An aspartate sat in a loop on the surface of our target, offering both its charged side chain and its backbone to any partner that came close. The target was a DUF2513 domain-containing protein from Bacillaceae, possibly a single domain of it, and the binder was a nanobody of 118 residues.

Target sequence: MKLNYDCVRSILLELEENLTLNDGVTLYQLKDFETFKEYGYETSVYALTKLIEADFLNGSVSRADNKIDYIGVGSITWDGHQFLDNIRDNAVWSKTKDAVKSLSSVSLSILSNVGESITKKLIGLE

Starting nanobody: QVQLQESGGGLVQAGGSLRLSCAASGSLDGIQNTGWYRQAPGKEREFVAAIYASGKINYADSVKGRFTISRDNAKNTVYLQMNSLKPEDTAVYYCAVLRYGDKFNLYWGQGTQVTVSS

Here is the predicted structure of the unmutated complex.
């Protein structure tokens, strides 16, 4: 299943807006998030699991019978914040996607590096 | 370990009210979220209301304005006041706690039946 970059960014932004330091949410609540309504259950759950695996989100995925049983999500990690900060700005994100669109796919690490490079140009660091 | 005990369920006529209680015991540090969920026969379990560690409150759209979640920290108890009940609110209501640790842990109560007759 392909990782949807817009969904990944949307999840991180929505979690940042809705959770404070000691808060957490369950998959049952995430289903009511705007991201889940926009991208659908499968795309959003896949993005969540990859963000947790990549240590961009503090969270846990529980599986039973080869199915997701539950997800709990807490804070965005240090690495998750660095990733998000490189791509949160709409102009940066648009240019980041344009920069990688000719490739069949790129890693989250590459997306972050491209976003950082674009940000440096915008603030005059070249 | 968190143990949860729901109470306050029962049979009520449409338009009526019930107050559910969820008493928590055990290891109560690191609770990120305490919430109410419900499951009607033949349907998937769904979110009803939650109160976060921060005190922020969330409601499902279907219950907003009719249900009120509250917390009594001295008693380690979370309440769900259910007003203007409808037959579609008929379900088993579960309390759940999301507790931080090395892994996020979701703990469930045993459930309490709410039946709303027309």
């Amino acid at each position: 299943m392909k990782l949807n970059y817009d969904c990944v960014r949307s999840i991180l932004l929505e979690l940042e807006e809705n959770l404070t330091l000691n808060d957490g949410v369950t998959l049952y609540q995430l289903k009511d998030f705007e991201t889940f309504k926009e991208y659908g259950y499968e795309t959003s759950v896949y993005a969540l699991t990859k963000l947790i695996e990549a240590d961009f989100l503090n969270g846990s995925v529980s599986r039973a019978d080869n199915k997701i049983d539950y997800i709990g999500v807490g804070s965005i990690t240090w690495d998750g914040h660095q990733f998000l900060d490189n791509i949160r700005d709409n102009a940066v994100w648009s240019k980041t996607k344009d920069a990688v669109k000719s490739l069949s796919s790129v890693s989250l690490s590459i997306l972050s590096n491209v976003g950082e490079s674009i940000t440096k140009k915008l603030i005059g660091l070249e | 370990q968190v143990q949860l005990q729901e109470s306050g369920g029962g049979l009520v006529q449409a338009g009526g009210s019930l107050r559910l209680s969820c008493a928590a015991s055990g290891s109560l540090d690191g609770i990120q979220n305490t919430g109410w969920y419900r499951q009607a026969p033949g349907k998937e379990r769904e979110f009803v209301a939650a109160i976060y560690a921060s005190g922020k409150i969330n409601y499902a759209d279907s219950v907003k304005g009719r249900f009120t979640i509250s917390r009594d920290n001295a008693k380690n108890t979370v309440y769900l006041q259910m007003n203007s009940l409808k037959p579609e609110d008929t379900a088993v209501y579960y309390c759940a706690v999301l507790r931080y640790g090395d892994k996020f842990n979701l703990y469930w109560g045993q459930g309490t039946q709410v039946t709303v007759s027309s």

Residues were numbered sequentially along each chain, without an antibody numbering scheme. Every structure here was predicted by computation, and every outcome came from assessing the modelled interface rather than from measurement.

That aspartate was the target's Asp23, and the nanobody's CDR1 and CDR2 gathered around it. CDR3 lay across the target's strands, near Gly59, Tyr70 and Gly72, while the framework residues Tyr37, Arg45, Phe47 and Trp108 surrounded Tyr28 on a target helix. From this first working design, a script made one candidate after another, each built on and compared with the best so far.

## Candidate 1: Y52R

Y52R, in CDR2, scored about level with the working design and was not kept. Tyr52 had rested against the target's Leu19, Asp23 and Val25 and hydrogen-bonded to its Gln29. Arginine gave up Leu19 and Gln29 but formed a salt bridge with Asp23 and a hydrogen bond to the backbone of Asn18. Elsewhere, CDR3 gained hydrogen bonds while the framework lost contacts with the target's Thr26 and Tyr28. The attractive charge pair seemed to be one part of an even trade.

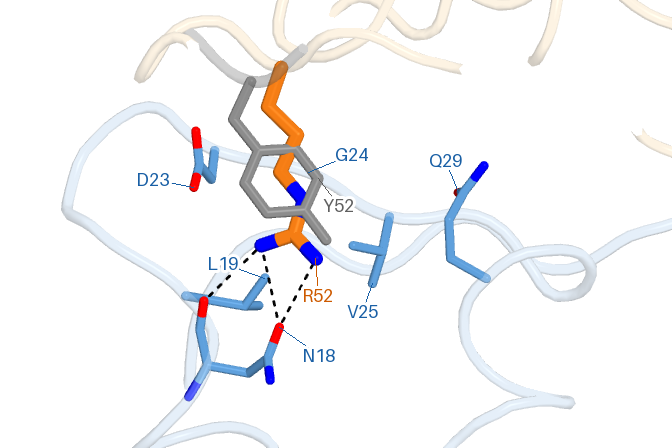
Y52R, with the old side chain in gray, the new one in orange, and target residues including Asn18, Asp23, Val25 and Gln29 in blue. The close-ups each come from a single predicted structure, whose polar contacts are dashed; only those that persist from model to model count as bonds in the text.

## Candidate 2: S54H

With S54H, also in CDR2, the candidate underperformed by a wide margin in silico. Ser54 had held the target's Asp23 through both its backbone and its hydroxyl. Histidine still bonded to Asp23 and also reached Thr20, but the backbone bond disappeared, as did some packing by the binder's Ala53, Leu98 and Phe104. Despite new polar contacts elsewhere, the ring was probably too bulky to let the loop close around the aspartate. Serine stayed.

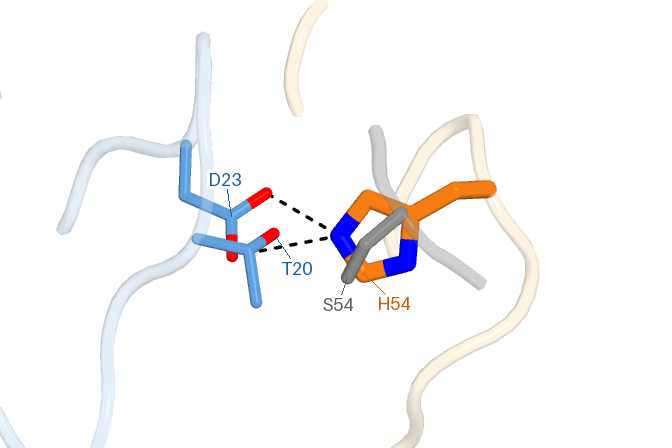
S54H beside the target's Thr20 and Asp23.

## Candidate 3: Y52S, N58D and L98F

Y52S and N58D in CDR2, together with L98F in CDR3, made no real difference to the score. Ser52 swapped the tyrosine's broad contact for a hydrogen bond to the target's Asp23. The binder's residue 58, previously just grazing the target's Gln29, now bonded to it and leaned on Tyr28. Phe98 left the target's Gly24, Val25 and Thr26 for the strands around Gly59, Tyr70 and Gly72. The whole nanobody also sat differently, so no single change could be judged, and none was carried forward.

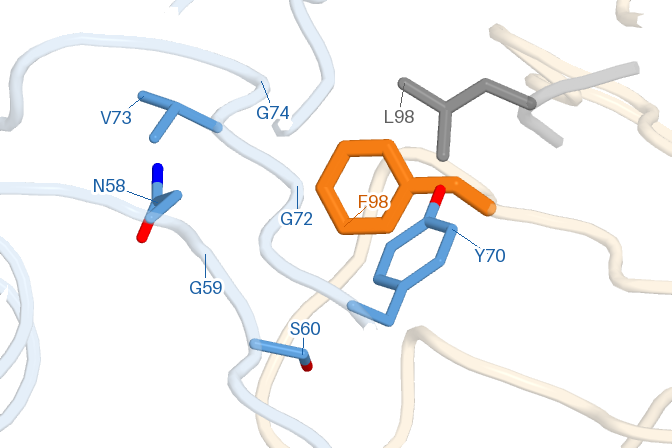
L98F with the target's Asn58 to Ser60, Tyr70, and Gly72 to Gly74.

## Candidate 4: N33S

The CDR1 change N33S outperformed the working design in silico. Asn33 had hydrogen-bonded to the target's Gln29 and to the backbone of Gly24. Serine kept only the Gly24 bond, and the binder's Tyr52 also let go of Gln29. In return, neighboring Gln32 gained bonds to the target backbone at Asn22 and Gly24, and Phe104 picked up contact with the target's Ser60. A smaller polar side chain may have let CDR1 settle closer to the target loop. N33S entered the working design.

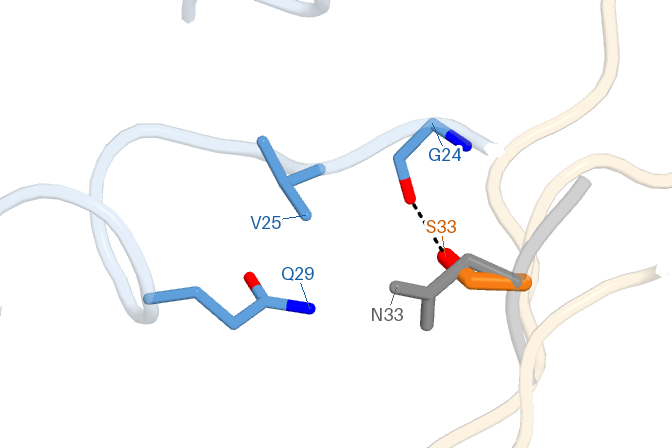
N33S near the target's Gly24, Val25 and Gln29.

## Candidate 5: A53T, F104Y and L106F

Combining A53T in CDR2 with F104Y and L106F in CDR3 gave a candidate that scored far below the working design. Ala53 had touched the target's Asn22 and bonded through its backbone to Asp23. Phe104 had covered the strands around the target's Gly59 and Gly72, and Leu106 had lain against its Thr26 and Tyr70. Afterward, the nanobody could not be placed with any confidence. Each change added bulk, which made crowding plausible, but this candidate could not show which was responsible. All were dropped.

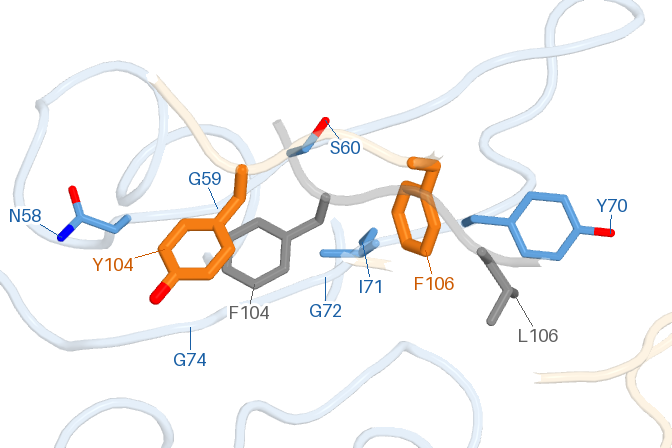
F104Y and L106F with target residues including Asn58, Gly59, Ser60, Tyr70 and Gly72.

## Candidate 6: I31L

I31L, in CDR1, underperformed badly in silico and was set aside. Ile31 had only brushed the target's Asn22, and leucine made no lasting contact. Its neighbors showed more: Gln32 lost its hold on the target's Asn22, and Ser33 lost its bond to Gly24. A new salt bridge from the binder's Glu44 to the target's Lys31 did not compensate. Isoleucine branches right beside the backbone, and that shape may have supported CDR1 in a way its isomer could not.

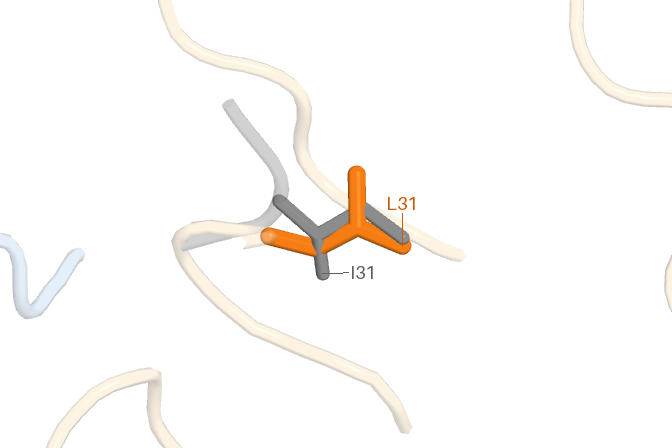
I31L, with no target residue close enough to be drawn.

## Candidate 7: F104Y

On its own, F104Y scored neither above nor below the working design, so phenylalanine remained. Tyrosine covered the same target residues, Asn58 to Ser60 and Gly72 to Gly74, and kept the backbone bonds to Ser60 and Tyr70. Glycines leave a strand surface flat and exposed, which suits either ring, and the added hydroxyl found no partner on the target. The setback in candidate 5 therefore more likely came from A53T, L106F or the combination.

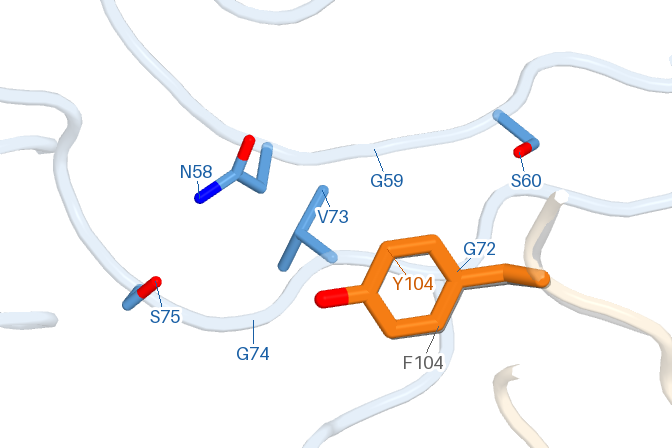
F104Y over the target's Asn58 to Ser60 and Gly72 to Ser75.

## Candidate 8: K56L

After K56L, in CDR2, the score fell far below that of the working design. Lys56 had donated a hydrogen bond to the backbone of the target's Asn18, at the end of a helix, where free carbonyl groups welcome a positive charge. Leucine had neither the reach nor the donor group, and the prediction no longer settled on a reliable binding position. This small polar contact may have anchored the edge of the interface. Lysine was retained.

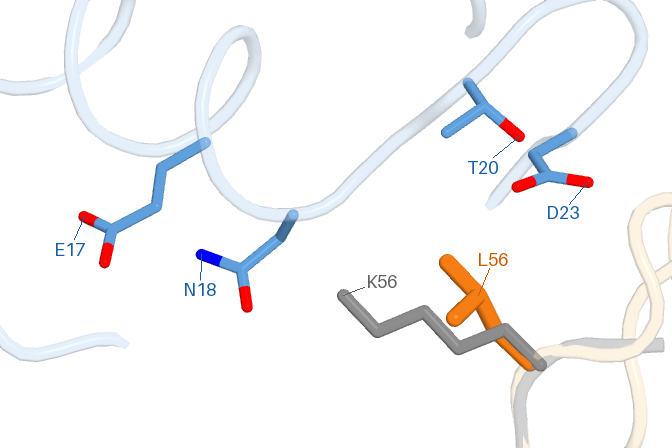
K56L, laid onto the earlier design's pose, with the target's Glu17, Asn18, Thr20 and Asp23.

## Candidate 9: Y52L

Y52L scored above the working design and was carried forward. By now Tyr52 had no steady bond to the target's Gln29 and simply rested on Leu19, Asp23 and Val25. Leucine kept the contacts with Asp23 and Val25, and the binder's Lys56 gained a hydrogen bond to the target's Asn18. Since arginine had brought no advantage here, nor had serine among other changes, a compact hydrophobic group perhaps suited Val25 best while leaving CDR2 room to adjust.

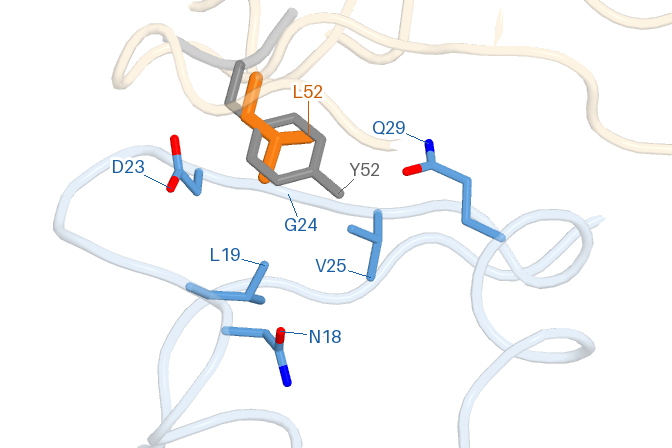
Y52L among target residues including Leu19, Asp23, Val25 and Gln29.

## Candidate 10: L98I

A large drop in silico followed L98I, in CDR3, and leucine stayed. Leu98 had bridged two parts of the target, touching Gly24, Val25 and Thr26 in the loop and Gly72 on a strand. Isoleucine reached only Val25 and Thr26, and the binder's Phe104 lost its backbone bonds to the target's Ser60 and Tyr70. Branching near the backbone probably shortened the reach and disturbed CDR3. Phenylalanine, which lacks that branch, had still touched Gly72 in candidate 3, although in another pose.

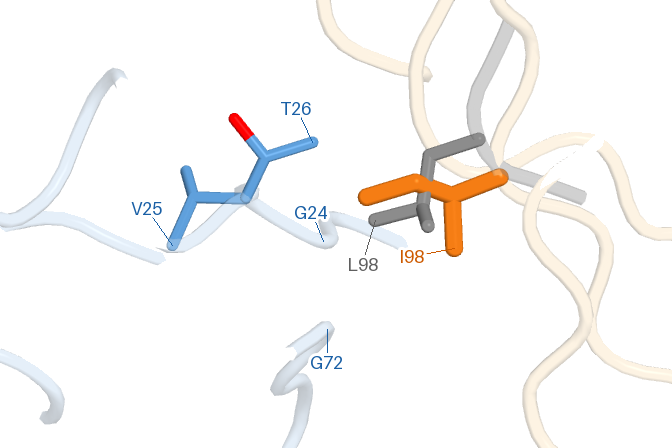
L98I with the target's Gly24, Val25, Thr26 and Gly72.

## Candidate 11: Q32R, A53G and I57L

Q32R in CDR1, with A53G and I57L in CDR2, outperformed the working design in silico. Arg32 kept the backbone bond to the target's Gly24 and lay along Asn22, Asp23 and Gly24, trading glutamine's hydrogen bond to Asn22 for packing. It formed no salt bridge. Gly53 gave up alanine's contact with Asn22 but preserved the backbone bond to Asp23, and residue 57 had no steady target contact before or after. Elsewhere, the binder's Asn58 gained a bond to the target's Gln29, while Leu106 lost its backbone bond to Tyr70. The credit could not be divided, and all three changes joined the working design.

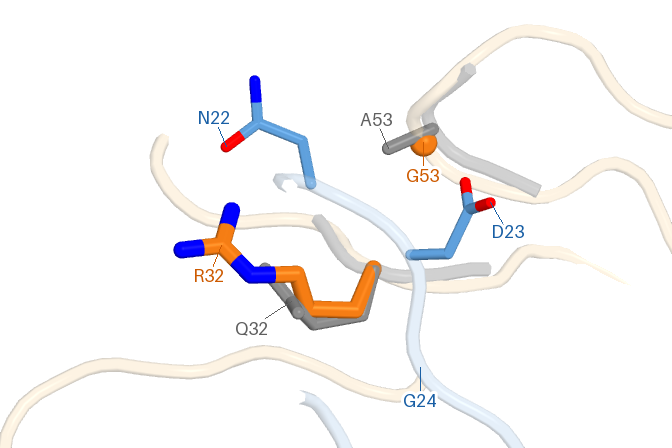
Q32R and A53G around the target's Asn22, Asp23 and Gly24.

## Candidate 12: L106H

L106H, in CDR3, scored below the working design and was not adopted. Histidine touched the target's Thr26 and Tyr70 just as leucine had, so the contacts at that position did not explain the result. Nearby, however, the binder's Phe104 lost its packing against the target's Ser60 and its backbone bond to Tyr70. A flat, polar ring may have filled the space less well and nudged CDR3 away from the strands.

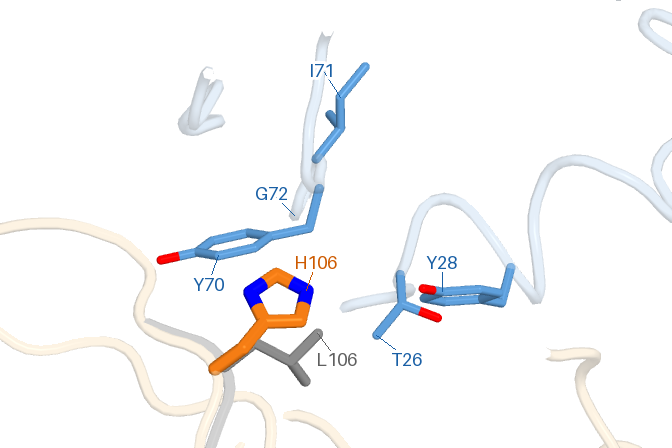
L106H near target residues including Thr26, Tyr28 and Tyr70.

## Candidate 13: N105I

The score held roughly steady with N105I, and the working design kept its asparagine. Both side chains merely skimmed the target's Tyr70. Although this CDR3 position lay between Phe104 and Leu106, it apparently had too little target surface within reach for a hydrophobic group to help.

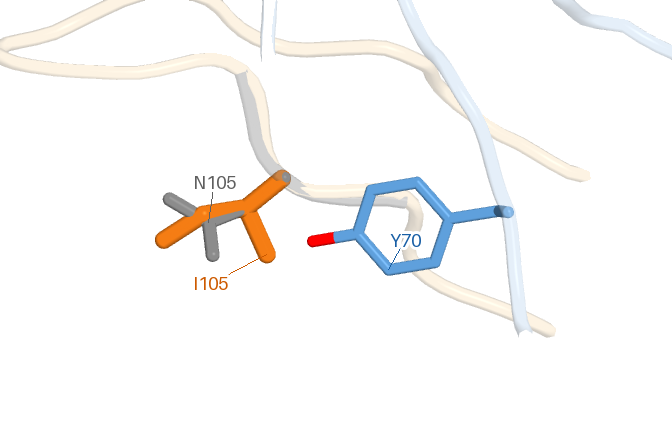
N105I beside the target's Tyr70.

## Candidate 14: S33W

S33W underperformed the working design severely in silico. Ser33, by this stage hydrogen-bonded to the target's Gln29, occupied a spot close to the target loop. With tryptophan there, no trustworthy arrangement of the complex emerged. Serine had scored above asparagine, and both had allowed the nanobody to dock, so the likely explanation was a lack of room for the large ring. Serine remained.

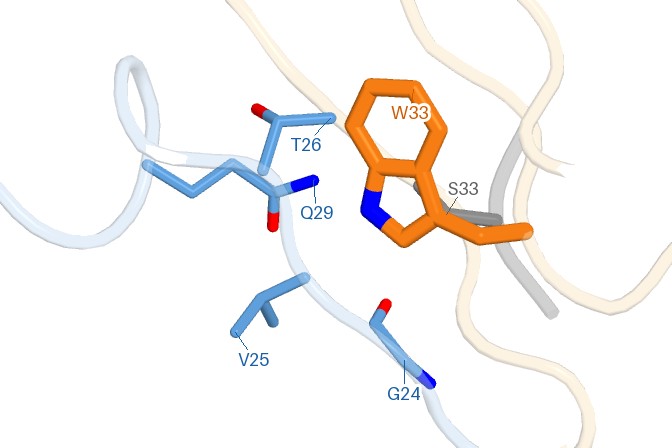
S33W, laid onto the earlier design's pose, with the target's Gly24, Val25, Thr26 and Gln29.

## Candidate 15: F104L

With F104L, the candidate scored below the working design, and phenylalanine was kept. Leucine still touched the target's Gly72 and Val73 and bonded through its backbone to Ser60. It lost the packing against Asn58, Gly59 and Ser60, along with the backbone bond to Tyr70. Because tyrosine had preserved those contacts and the score, this flat patch appeared to call for the breadth of an aromatic ring.

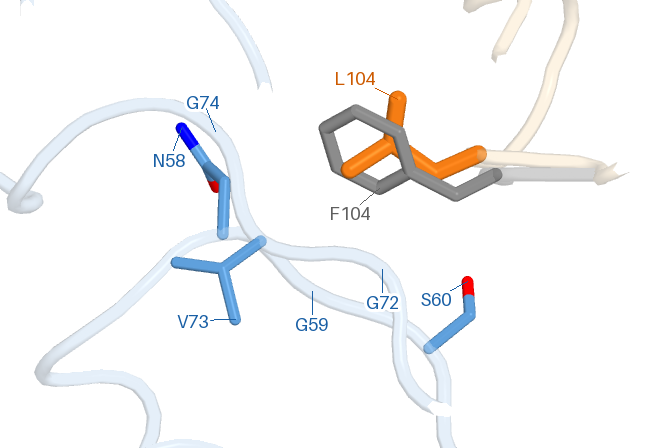
F104L over the target's Asn58 to Ser60 and Gly72 to Gly74.

## What the target wanted

The best design overall was candidate 11, carrying Q32R, N33S, Y52L, A53G and I57L. It scored far above the start and had a confidently predicted interface, though whether it really bound remained unknown.

Final nanobody: QVQLQESGGGLVQAGGSLRLSCAASGSLDGIRSTGWYRQAPGKEREFVAAILGSGKLNYADSVKGRFTISRDNAKNTVYLQMNSLKPEDTAVYYCAVLRYGDKFNLYWGQGTQVTVSS

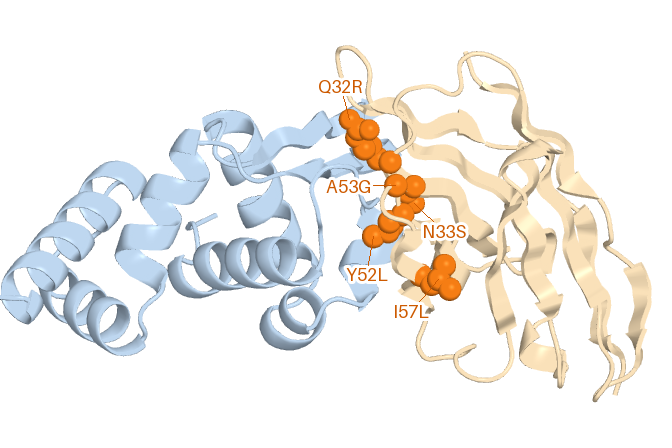
The whole final complex, with the target in pale blue, the binder in pale orange, and side chains that differ from the start as orange spheres.

Around the target's Asp23 loop, the predictions favored a close fit built on backbone hydrogen bonds. On the binder, that meant small polar serines at 33 and 54, a compact leucine at 52 against the target's Val25, and a lysine at 56 reaching its Asn18. Ile31 seemed to support CDR1, while Arg32, Gly53 and Leu57 were favored only as a set.

Across the target's glycine-rich strands, the predictions favored an aromatic ring at binder position 104, either phenylalanine or tyrosine, with leucines at 98 and 106. The framework around the target's Tyr28 and the salt bridges from Glu44 and Asp61 to its Lys31 and Lys37 completed the modelled interface, although those binder positions were never varied.

The changes to avoid, by these predictions, were bulky rings at 33 or 54, a hydrophobic replacement for Lys56, a smaller aliphatic group at 104, histidine at 106, and even the seemingly mild exchange of leucine and isoleucine at 31 or 98.